# Tuning a minibinder against a ferredoxin subunit

Our target was the ferredoxin subunit of a non-heme iron oxygenase from Alphaproteobacteria: MQNNEWVNFCALDDIPEEGMHHIEMGEKWIVVYRLDDAVYATDNICPHAFALLSDGWLEDGVIECPLHGALFDVKNGAVLRGPADCAIRTYPVKIEQGRVFVDMAVQSA

We began with this 79-residue minibinder: MRLKVSSEEYDGRTRVRIAYESSESELLRKWREIRRRLGANVVGAEMDENGVYFFIKRQPDSPYSIEEMIAAILEVFRQ

Backbone model:
């Protein structure tokens, strides 16, 4: 089992409903997405090109990269439409007392 | 340092090409710096065998011209 590295990322209220919030944590740029009662987290830099997903468009749990229009499923990071050909890294999330925590431990990508 | 630079309109954006050999880690560091300076005006970056590329979409409220943004990008490469 890997160790967890829970980081207090932001307040839940910092994330608009059906919206996004991003933070730079050193060299790790992370974006969180709020979908109804759930929050998801991924790398903020598109895996195919140097672009920020938080600058793109979120609709129905699908994020569109603003540079070339790649589509990703924010829940699991899967590519839904190219030109990207690899998944975005995702991070486990938990919400406690109105705060969003992101597990920064290395695991799946 | 003299950098060969060109720009062109591309898909509604200004694509700036710099003839510069970079690693991914170097370009990522420079792109982050450029992004901090210019914000959402720089949509993204990429690289290939011919150089590094930056894509500019000037925001309506930007205080900078396209030319000023290109100059700022080049300044990061001259550091």
């Amino acid at each position: 089992m890997q160790n967890n590295e829970w980081v207090n990322f932001c307040a839940l209220d910092d994330i608009p409903e059906e919206g996004m919030h991003h933070i730079e944590m050193g060299e790790k740029w992370i974006v969180v997405y709020r979908l109804d009662d759930a929050v998801y987290a991924t790398d903020n830099i598109c895996p195919h090109a140097f672009a920020l997903l938080s600058d793109g468009w979120l609709e129905d749990g699908v994020i569109e990269c603003p540079l070339h229009g790649a589509l990703f499923d924010v829940k699991n990071g899967a590519v839904l439409r190219g030109p990207a050909d690899c998944a975005i890294r995702t991070y486990p999330v938990k919400i406690e007392q109105g705060r969003v925590f992101v597990d920064m431990a290395v695991q799946s990508a | 340092m003299r950098l060969k630079v060109s720009s062109e309109e591309y898909d509604g954006r200004t694509r700036v090409r710099i003839a510069y050999e970079s690693s991914e880690s170097e370009l990522l560091r420079k792109w982050r710096e450029i992004r901090r300076r210019l914000g959402a005006n720089v949509v993204g970056a990429e690289m290939d065998e011919n150089g590094v590329y930056f894509f500019i979409k000037r925001q309506p409220d930007s205080p900078y011209s396209i030319e000023e943004m290109i100059a700022a990008i080049l300044e990061v490469f001259r550091q």

The site was made mostly of loops. It included a largely hydrophobic patch of target Ile45, Phe50, Ala51 and Leu52, together with Trp29, the polar Glu27 and Asp55, and a stretch from Pro66 to His68. The binder met it mainly with its first helix and third strand.

Every structure and binding outcome you will see was computed, and none came from an assay. We compared each mutant with the baseline, meaning the best design up to that point.

## 1. Tryptophan 31 to phenylalanine

With tryptophan 31 changed to phenylalanine, predicted binding rose. From the binder's first helix, Trp31 had touched target Trp29, Ile45, Phe50, Ala51 and Leu52, and hydrogen-bonded to the Phe50 backbone. Phe31 kept only the packing against Phe50, Ala51 and Leu52. The lost contacts cannot explain a gain, though the smaller ring may have seated more comfortably. This mutant became the baseline.

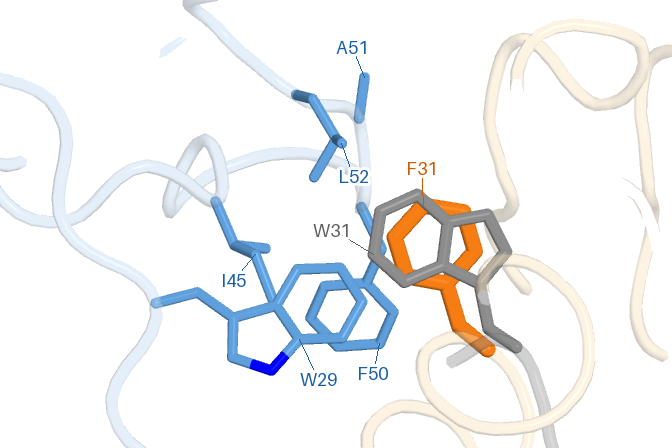
Tryptophan 31 to phenylalanine among target Trp29, Ile45, Phe50, Ala51 and Leu52, with the old side chain gray, the new one orange and the target blue. Here and below, any dashes link polar atoms that lie close in one sampled model; the text follows the consensus of the predictions, so the two can differ.

## 2. Tyrosine 20 to histidine

By the calculations, tyrosine 20 to histidine appeared neutral for binding. Neither side chain made lasting contact with the target from this binder loop, which probably explains the indifference. We kept the tyrosine.

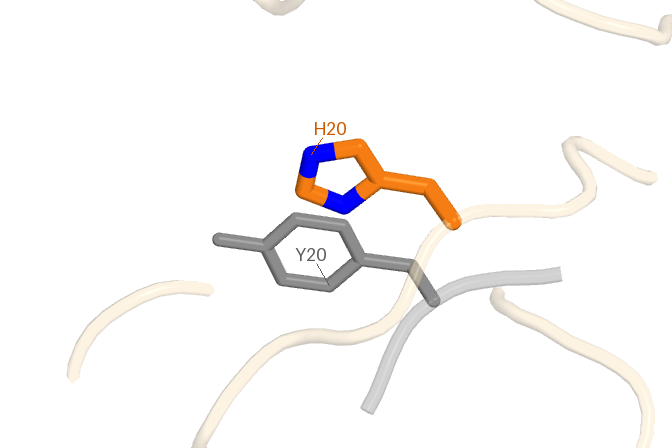
Tyrosine 20 to histidine, with no target residue near enough to draw.

## 3. Glycine 44 to valine

With glycine 44 changed to valine, binding was expected to fall far below the baseline. Gly44, in the binder's third strand, had only grazed target Phe50, Ala51 and Leu67. With valine there, the binder could not be placed on the target with confidence. Glycine has no side chain, so I would infer that this close approach left no room for one. Gly44 stayed.

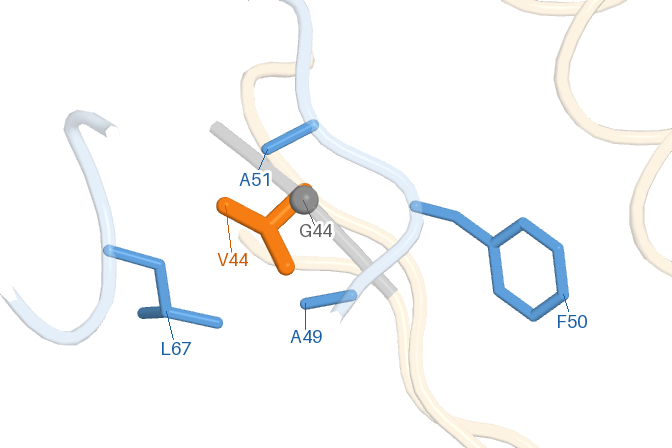
Glycine 44 to valine beside target Ala49, Phe50, Ala51 and Leu67.

## 4. Arginine 32 to lysine

Against the baseline, arginine 32 to lysine likely won on predicted binding. In the first helix, binder Arg32 had hydrogen-bonded to the backbone of target Glu27 and leaned against Glu27 and Trp29. Lys32 kept that hydrogen bond and the Trp29 contact, reached Ile45, and formed a salt bridge with Glu27. Both residues are positive, so the gain presumably came from where lysine put its charge. We carried it forward.

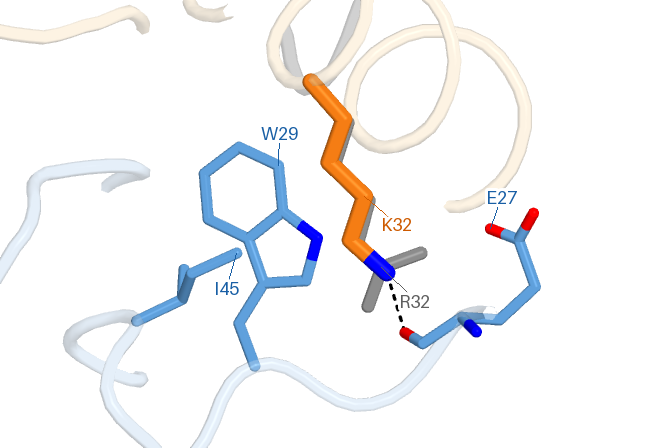
Arginine 32 to lysine with target Glu27, Trp29 and Ile45.

## 5. Leucine 27 to phenylalanine, leucine 28 to methionine, lysine 32 to arginine

The mutant combining leucine 27 to phenylalanine, leucine 28 to methionine and lysine 32 to arginine looked, in the prediction, like a worse binder. Binder positions 27 and 28 still met target Phe50, now joined by binder Met47, and 28 still touched Ile45. Arg32, however, lost the salt bridge and hydrogen bond to target Glu27. Having just seen lysine beat arginine in isolation, we could suspect that reversal, without clearing the other substitutions. We kept none.

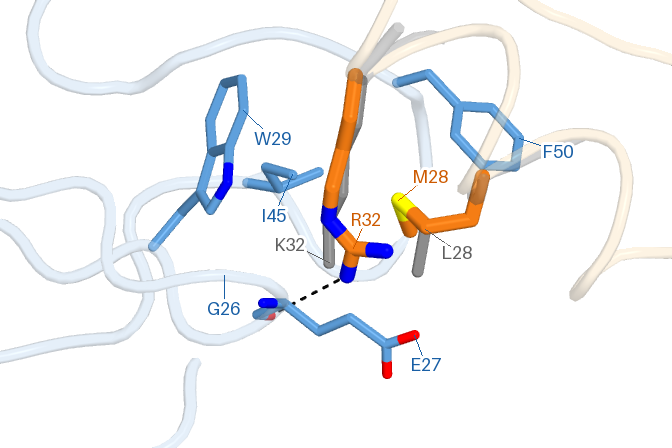
Lysine 32 to arginine and leucine 28 to methionine near target Glu27, Trp29, Ile45 and Phe50.

## 6. Methionine 1 to serine, glutamate 24 to arginine, arginine 37 to leucine

With methionine 1 to serine, glutamate 24 to arginine and arginine 37 to leucine in place, modelled binding rose. Binder positions 1 and 37 had no persistent target contact before or after. In the first helix, binder Glu24 had merely brushed target Phe50, whereas Arg24 lay against it and hydrogen-bonded to the backbone of target Pro47. Arginine's long chain and hydrogen-bond donors make it a plausible contributor, but it was never tested alone. All three entered the baseline.

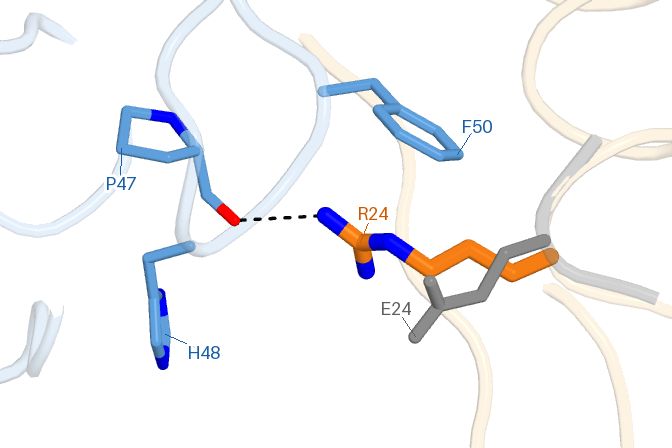
Glutamate 24 to arginine beside target Pro47, His48 and Phe50.

## 7. Isoleucine 34 to leucine, phenylalanine 55 to tyrosine, leucine 74 to isoleucine

Together, isoleucine 34 to leucine, phenylalanine 55 to tyrosine and leucine 74 to isoleucine appeared neutral for computed binding. The helical binder positions 34 and 74 stayed out of the interface. In the fourth strand, Tyr55 rested against target Leu67 as Phe55 had, although binder Val43 lost touch with that leucine. These conservative swaps made no new contact, and we left them behind.

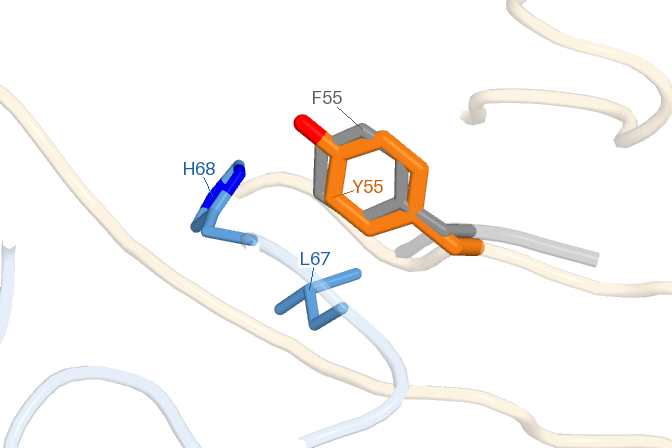
Phenylalanine 55 to tyrosine near target Leu67 and His68.

## 8. Lysine 32 to tyrosine

Once lysine 32 became tyrosine, binding was expected to decrease. Binder Tyr32 still hydrogen-bonded to the backbone of target Glu27 and touched Trp29 and Ile45, and binder Phe31 also reached Ile45. But a neutral ring cannot form a salt bridge with Glu27, and the packing apparently did not make up for that. Lysine stayed.

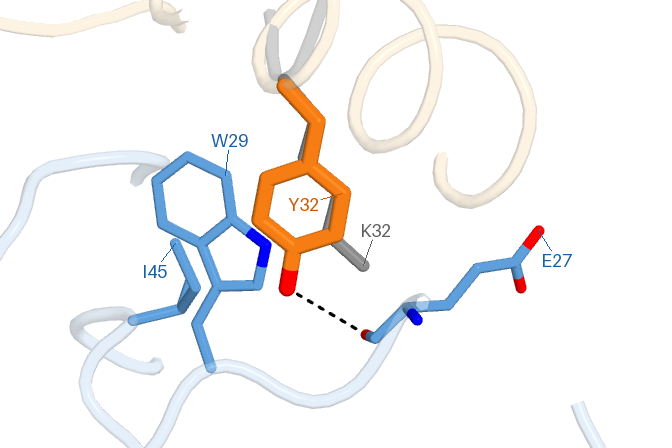
Lysine 32 to tyrosine with target Glu27, Trp29 and Ile45.

## 9. Glutamate 21 to leucine

Glutamate 21 to leucine likely tied with the baseline on predicted binding. This traded a charge for a hydrophobic group, but in a binder loop where neither residue engaged the target. We retained the glutamate.

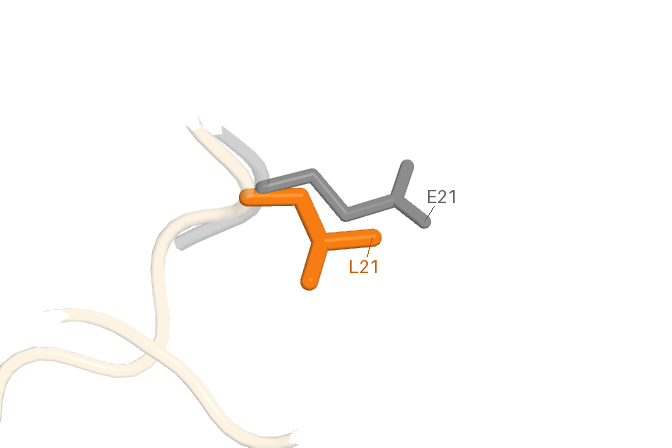
Glutamate 21 to leucine, too far from the target for any of its residues to be drawn.

## 10. Lysine 32 to leucine

The lysine 32 to leucine mutant was modelled as a worse binder than the baseline. Binder Leu32 touched target Glu27 and Trp29 but gave up the salt bridge, the hydrogen bond and Ile45, while binder Phe31 lost target Leu52. Notice that arginine, tyrosine and leucine all lacked the Glu27 salt bridge, which suggests it was lysine's advantage. We kept Lys32.

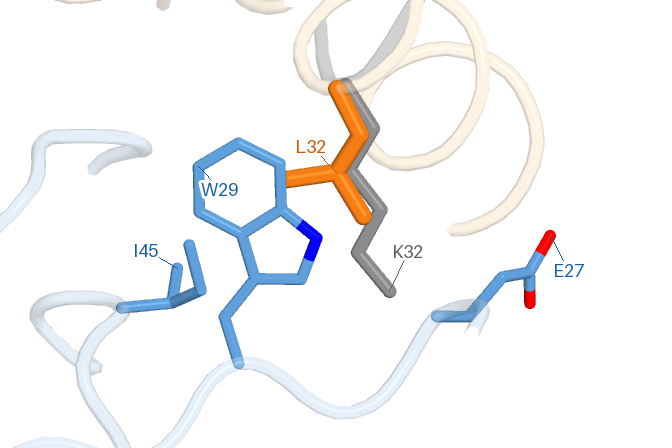
Lysine 32 to leucine with target Glu27, Trp29 and Ile45.

## 11. Arginine 35 to isoleucine

With arginine 35 changed to isoleucine, predicted binding stayed level. Ile35, in the binder's first helix, preserved arginine's packing against target Trp29 and Leu52 but lost its salt bridge to Asp55. Binder Phe31 picked up target Ile45. Either that bridge contributed little or the hydrophobic contact compensated. Arg35 remained.

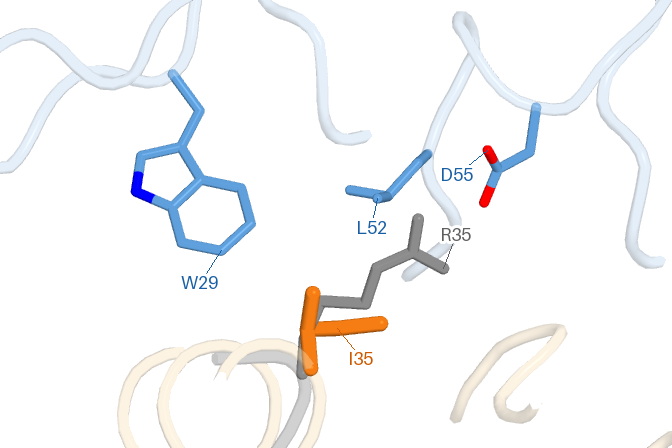
Arginine 35 to isoleucine beside target Trp29, Leu52 and Asp55.

## 12. Glycine 44 to phenylalanine

In the calculations, glycine 44 to phenylalanine appeared to compromise binding severely. The new ring pressed against target Ala51 and Leu67, and binder Ala45 and Met47 gained contact with target Phe50. Yet binder Arg13 lost its hydrogen bonds to the backbone of target Pro66 and Leu67, and binder Phe31 lost Leu52. As with valine, added bulk seemed to disturb a close fit, so we kept the glycine.

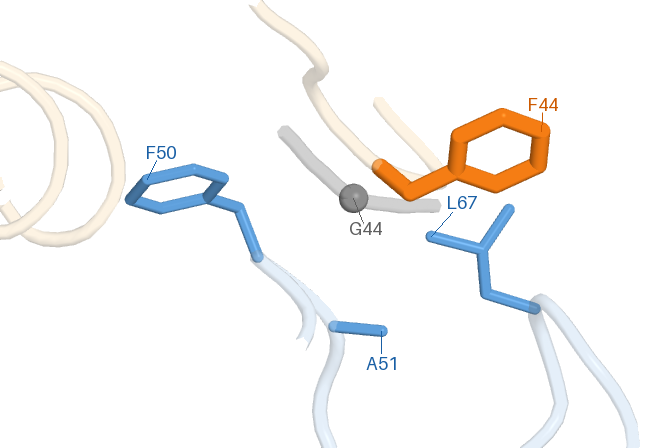
Glycine 44 to phenylalanine against target Phe50, Ala51 and Leu67.

## 13. Phenylalanine 31 to isoleucine

With phenylalanine 31 changed to isoleucine, binding was expected to decrease sharply. Binder Ile31 held on to target Phe50 but not Ala51 or Leu52, and neighboring Lys32 lost its salt bridge to target Glu27. A short, branched side chain probably could not span the patch as a flat ring did. Phe31 stayed.

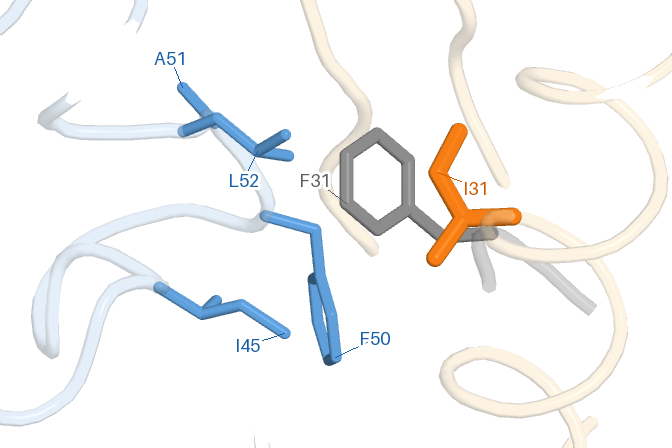
Phenylalanine 31 to isoleucine among target Ile45, Phe50, Ala51 and Leu52.

## 14. Arginine 36 to proline

Against the baseline, arginine 36 to proline likely tied on computed binding. In the first helix, binder Arg36 had formed a salt bridge with target Glu24 and lain against Trp29. Pro36 kept only the Trp29 contact. Elsewhere, binder Arg24 gained a hydrogen bond to the target His48 backbone, binder Glu46 settled against His68, and Phe31 traded target Ala51 for Ile45. Proline often strains a helix, so these shifts may have offset a cost. We did not adopt it.

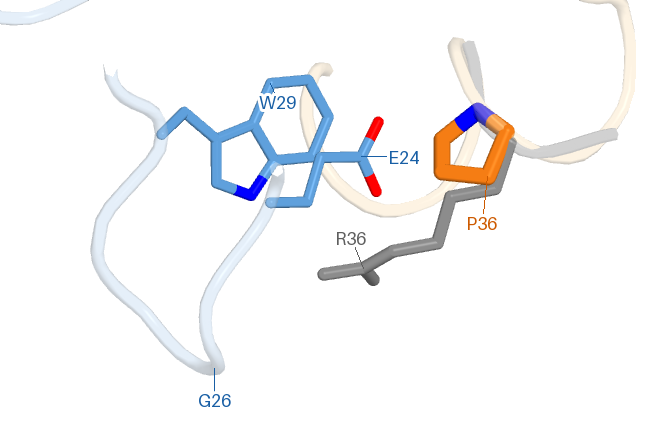
Arginine 36 to proline near target Glu24, Gly26 and Trp29.

## 15. Arginine 36 to alanine

The arginine 36 to alanine mutant looked like a worse binder in the prediction. Binder Ala36 made no lasting target contact, and Lys32 lost its salt bridge to target Glu27. Proline had also given up target Glu24, with no net penalty, so the likelier causes were the lost Trp29 contact and the disturbance to Lys32. We kept Arg36.

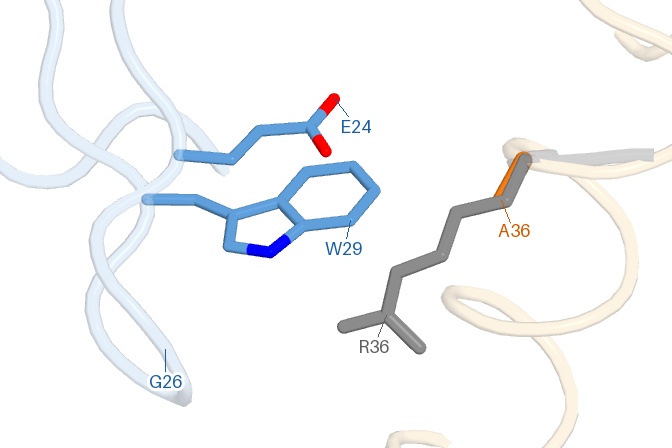
Arginine 36 to alanine near target Glu24, Gly26 and Trp29.

## 16. Alanine 45 to glycine

With alanine 45 changed to glycine, modelled binding fell. The backbone hydrogen bond from this third-strand binder position to target Phe50 survived, although binder Phe31 lost target Leu52. The local contacts do not explain the drop; perhaps glycine made the strand too flexible. Ala45 stayed.

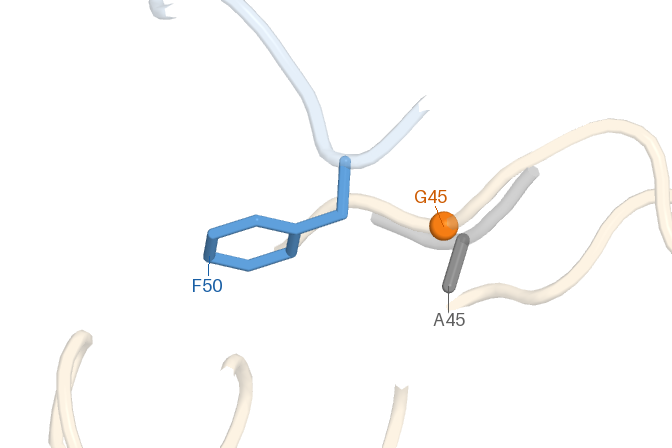
Alanine 45 to glycine beside target Phe50.

## 17. Threonine 14 to glutamate, arginine 24 to glutamate, leucine 27 to phenylalanine

Taken together, threonine 14 to glutamate, arginine 24 to glutamate and leucine 27 to phenylalanine appeared to compromise predicted binding. Binder position 14 stayed clear of the target. Binder Glu24 lost the hydrogen bond to target Pro47 and only skimmed Phe50, which binder Phe27 and Met47 both contacted. Phe31 also lost target Ala51. This fitted a useful role for Arg24, but Phe27 had appeared in an earlier losing mutant too, so we could not assign blame. We kept none.

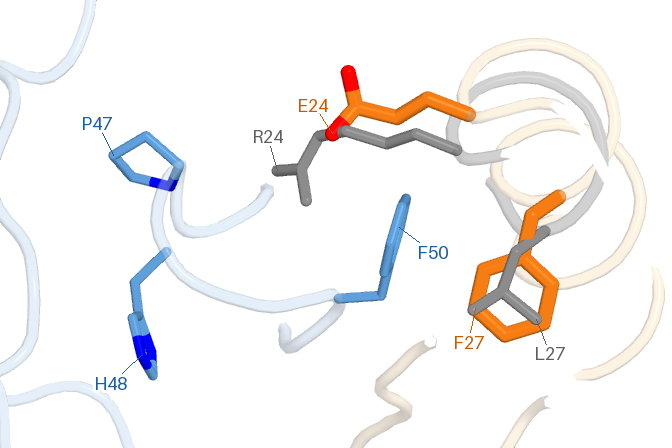
Arginine 24 to glutamate and leucine 27 to phenylalanine near target Pro47, His48 and Phe50.

## 18. Phenylalanine 31 to methionine

Once phenylalanine 31 became methionine, binding was expected to drop far below the baseline. Binder Met31 scarcely reached target Phe50 and lost Ala51 and Leu52. A new backbone hydrogen bond between binder Ala45 and target Ala49 did not rescue it. With isoleucine also faring badly, I would infer that the patch called for an aromatic ring rather than hydrophobicity alone. We kept Phe31.

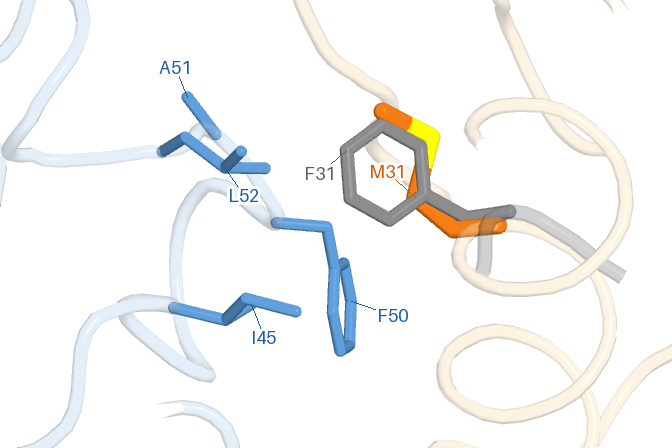
Phenylalanine 31 to methionine among target Ile45, Phe50, Ala51 and Leu52.

## The best design and what the target wants

The best design was mutant 6, which carried tryptophan 31 to phenylalanine, arginine 32 to lysine, methionine 1 to serine, glutamate 24 to arginine and arginine 37 to leucine. It was predicted to bind far better than the starting design, with a confidently modelled interface.

Here is its sequence: SRLKVSSEEYDGRTRVRIAYESSRSELLRKFKEIRRLLGANVVGAEMDENGVYFFIKRQPDSPYSIEEMIAAILEVFRQ

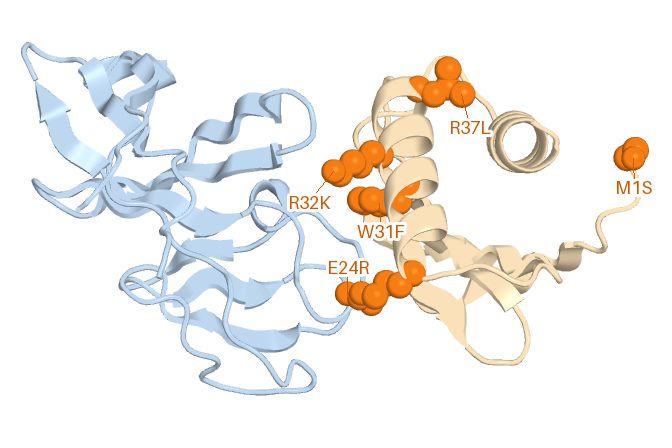
The final complex, with the target pale blue, the binder pale orange and side chains that differ from the start as orange spheres.

So what should you take away? In the binder's first helix, the predictions favored phenylalanine at 31, covering target Phe50, Ala51 and Leu52, and lysine at 32, pairing with target Glu27. Binder Leu27, Leu28 and Arg24 gathered around Phe50, with Arg24 also bonding to the target Pro47 backbone, though none was tested alone. Binder positions 35 and 36 seemed to need side chains that reached target Trp29, while their salt bridges were replaceable.

In the binder's strands, the predictions favored glycine at 44 and alanine at 45, whose backbone bonded to target Phe50. Binder Arg13 bonded to the backbone of target Pro66 and Leu67, Val43 and Phe55 covered Leu67, and Glu46 bonded to His68.

Above all, the predictions argued against bulk at binder position 44 and a nonaromatic side chain at 31. They also disfavored replacing Lys32, or trimming 36 to alanine or 45 to glycine.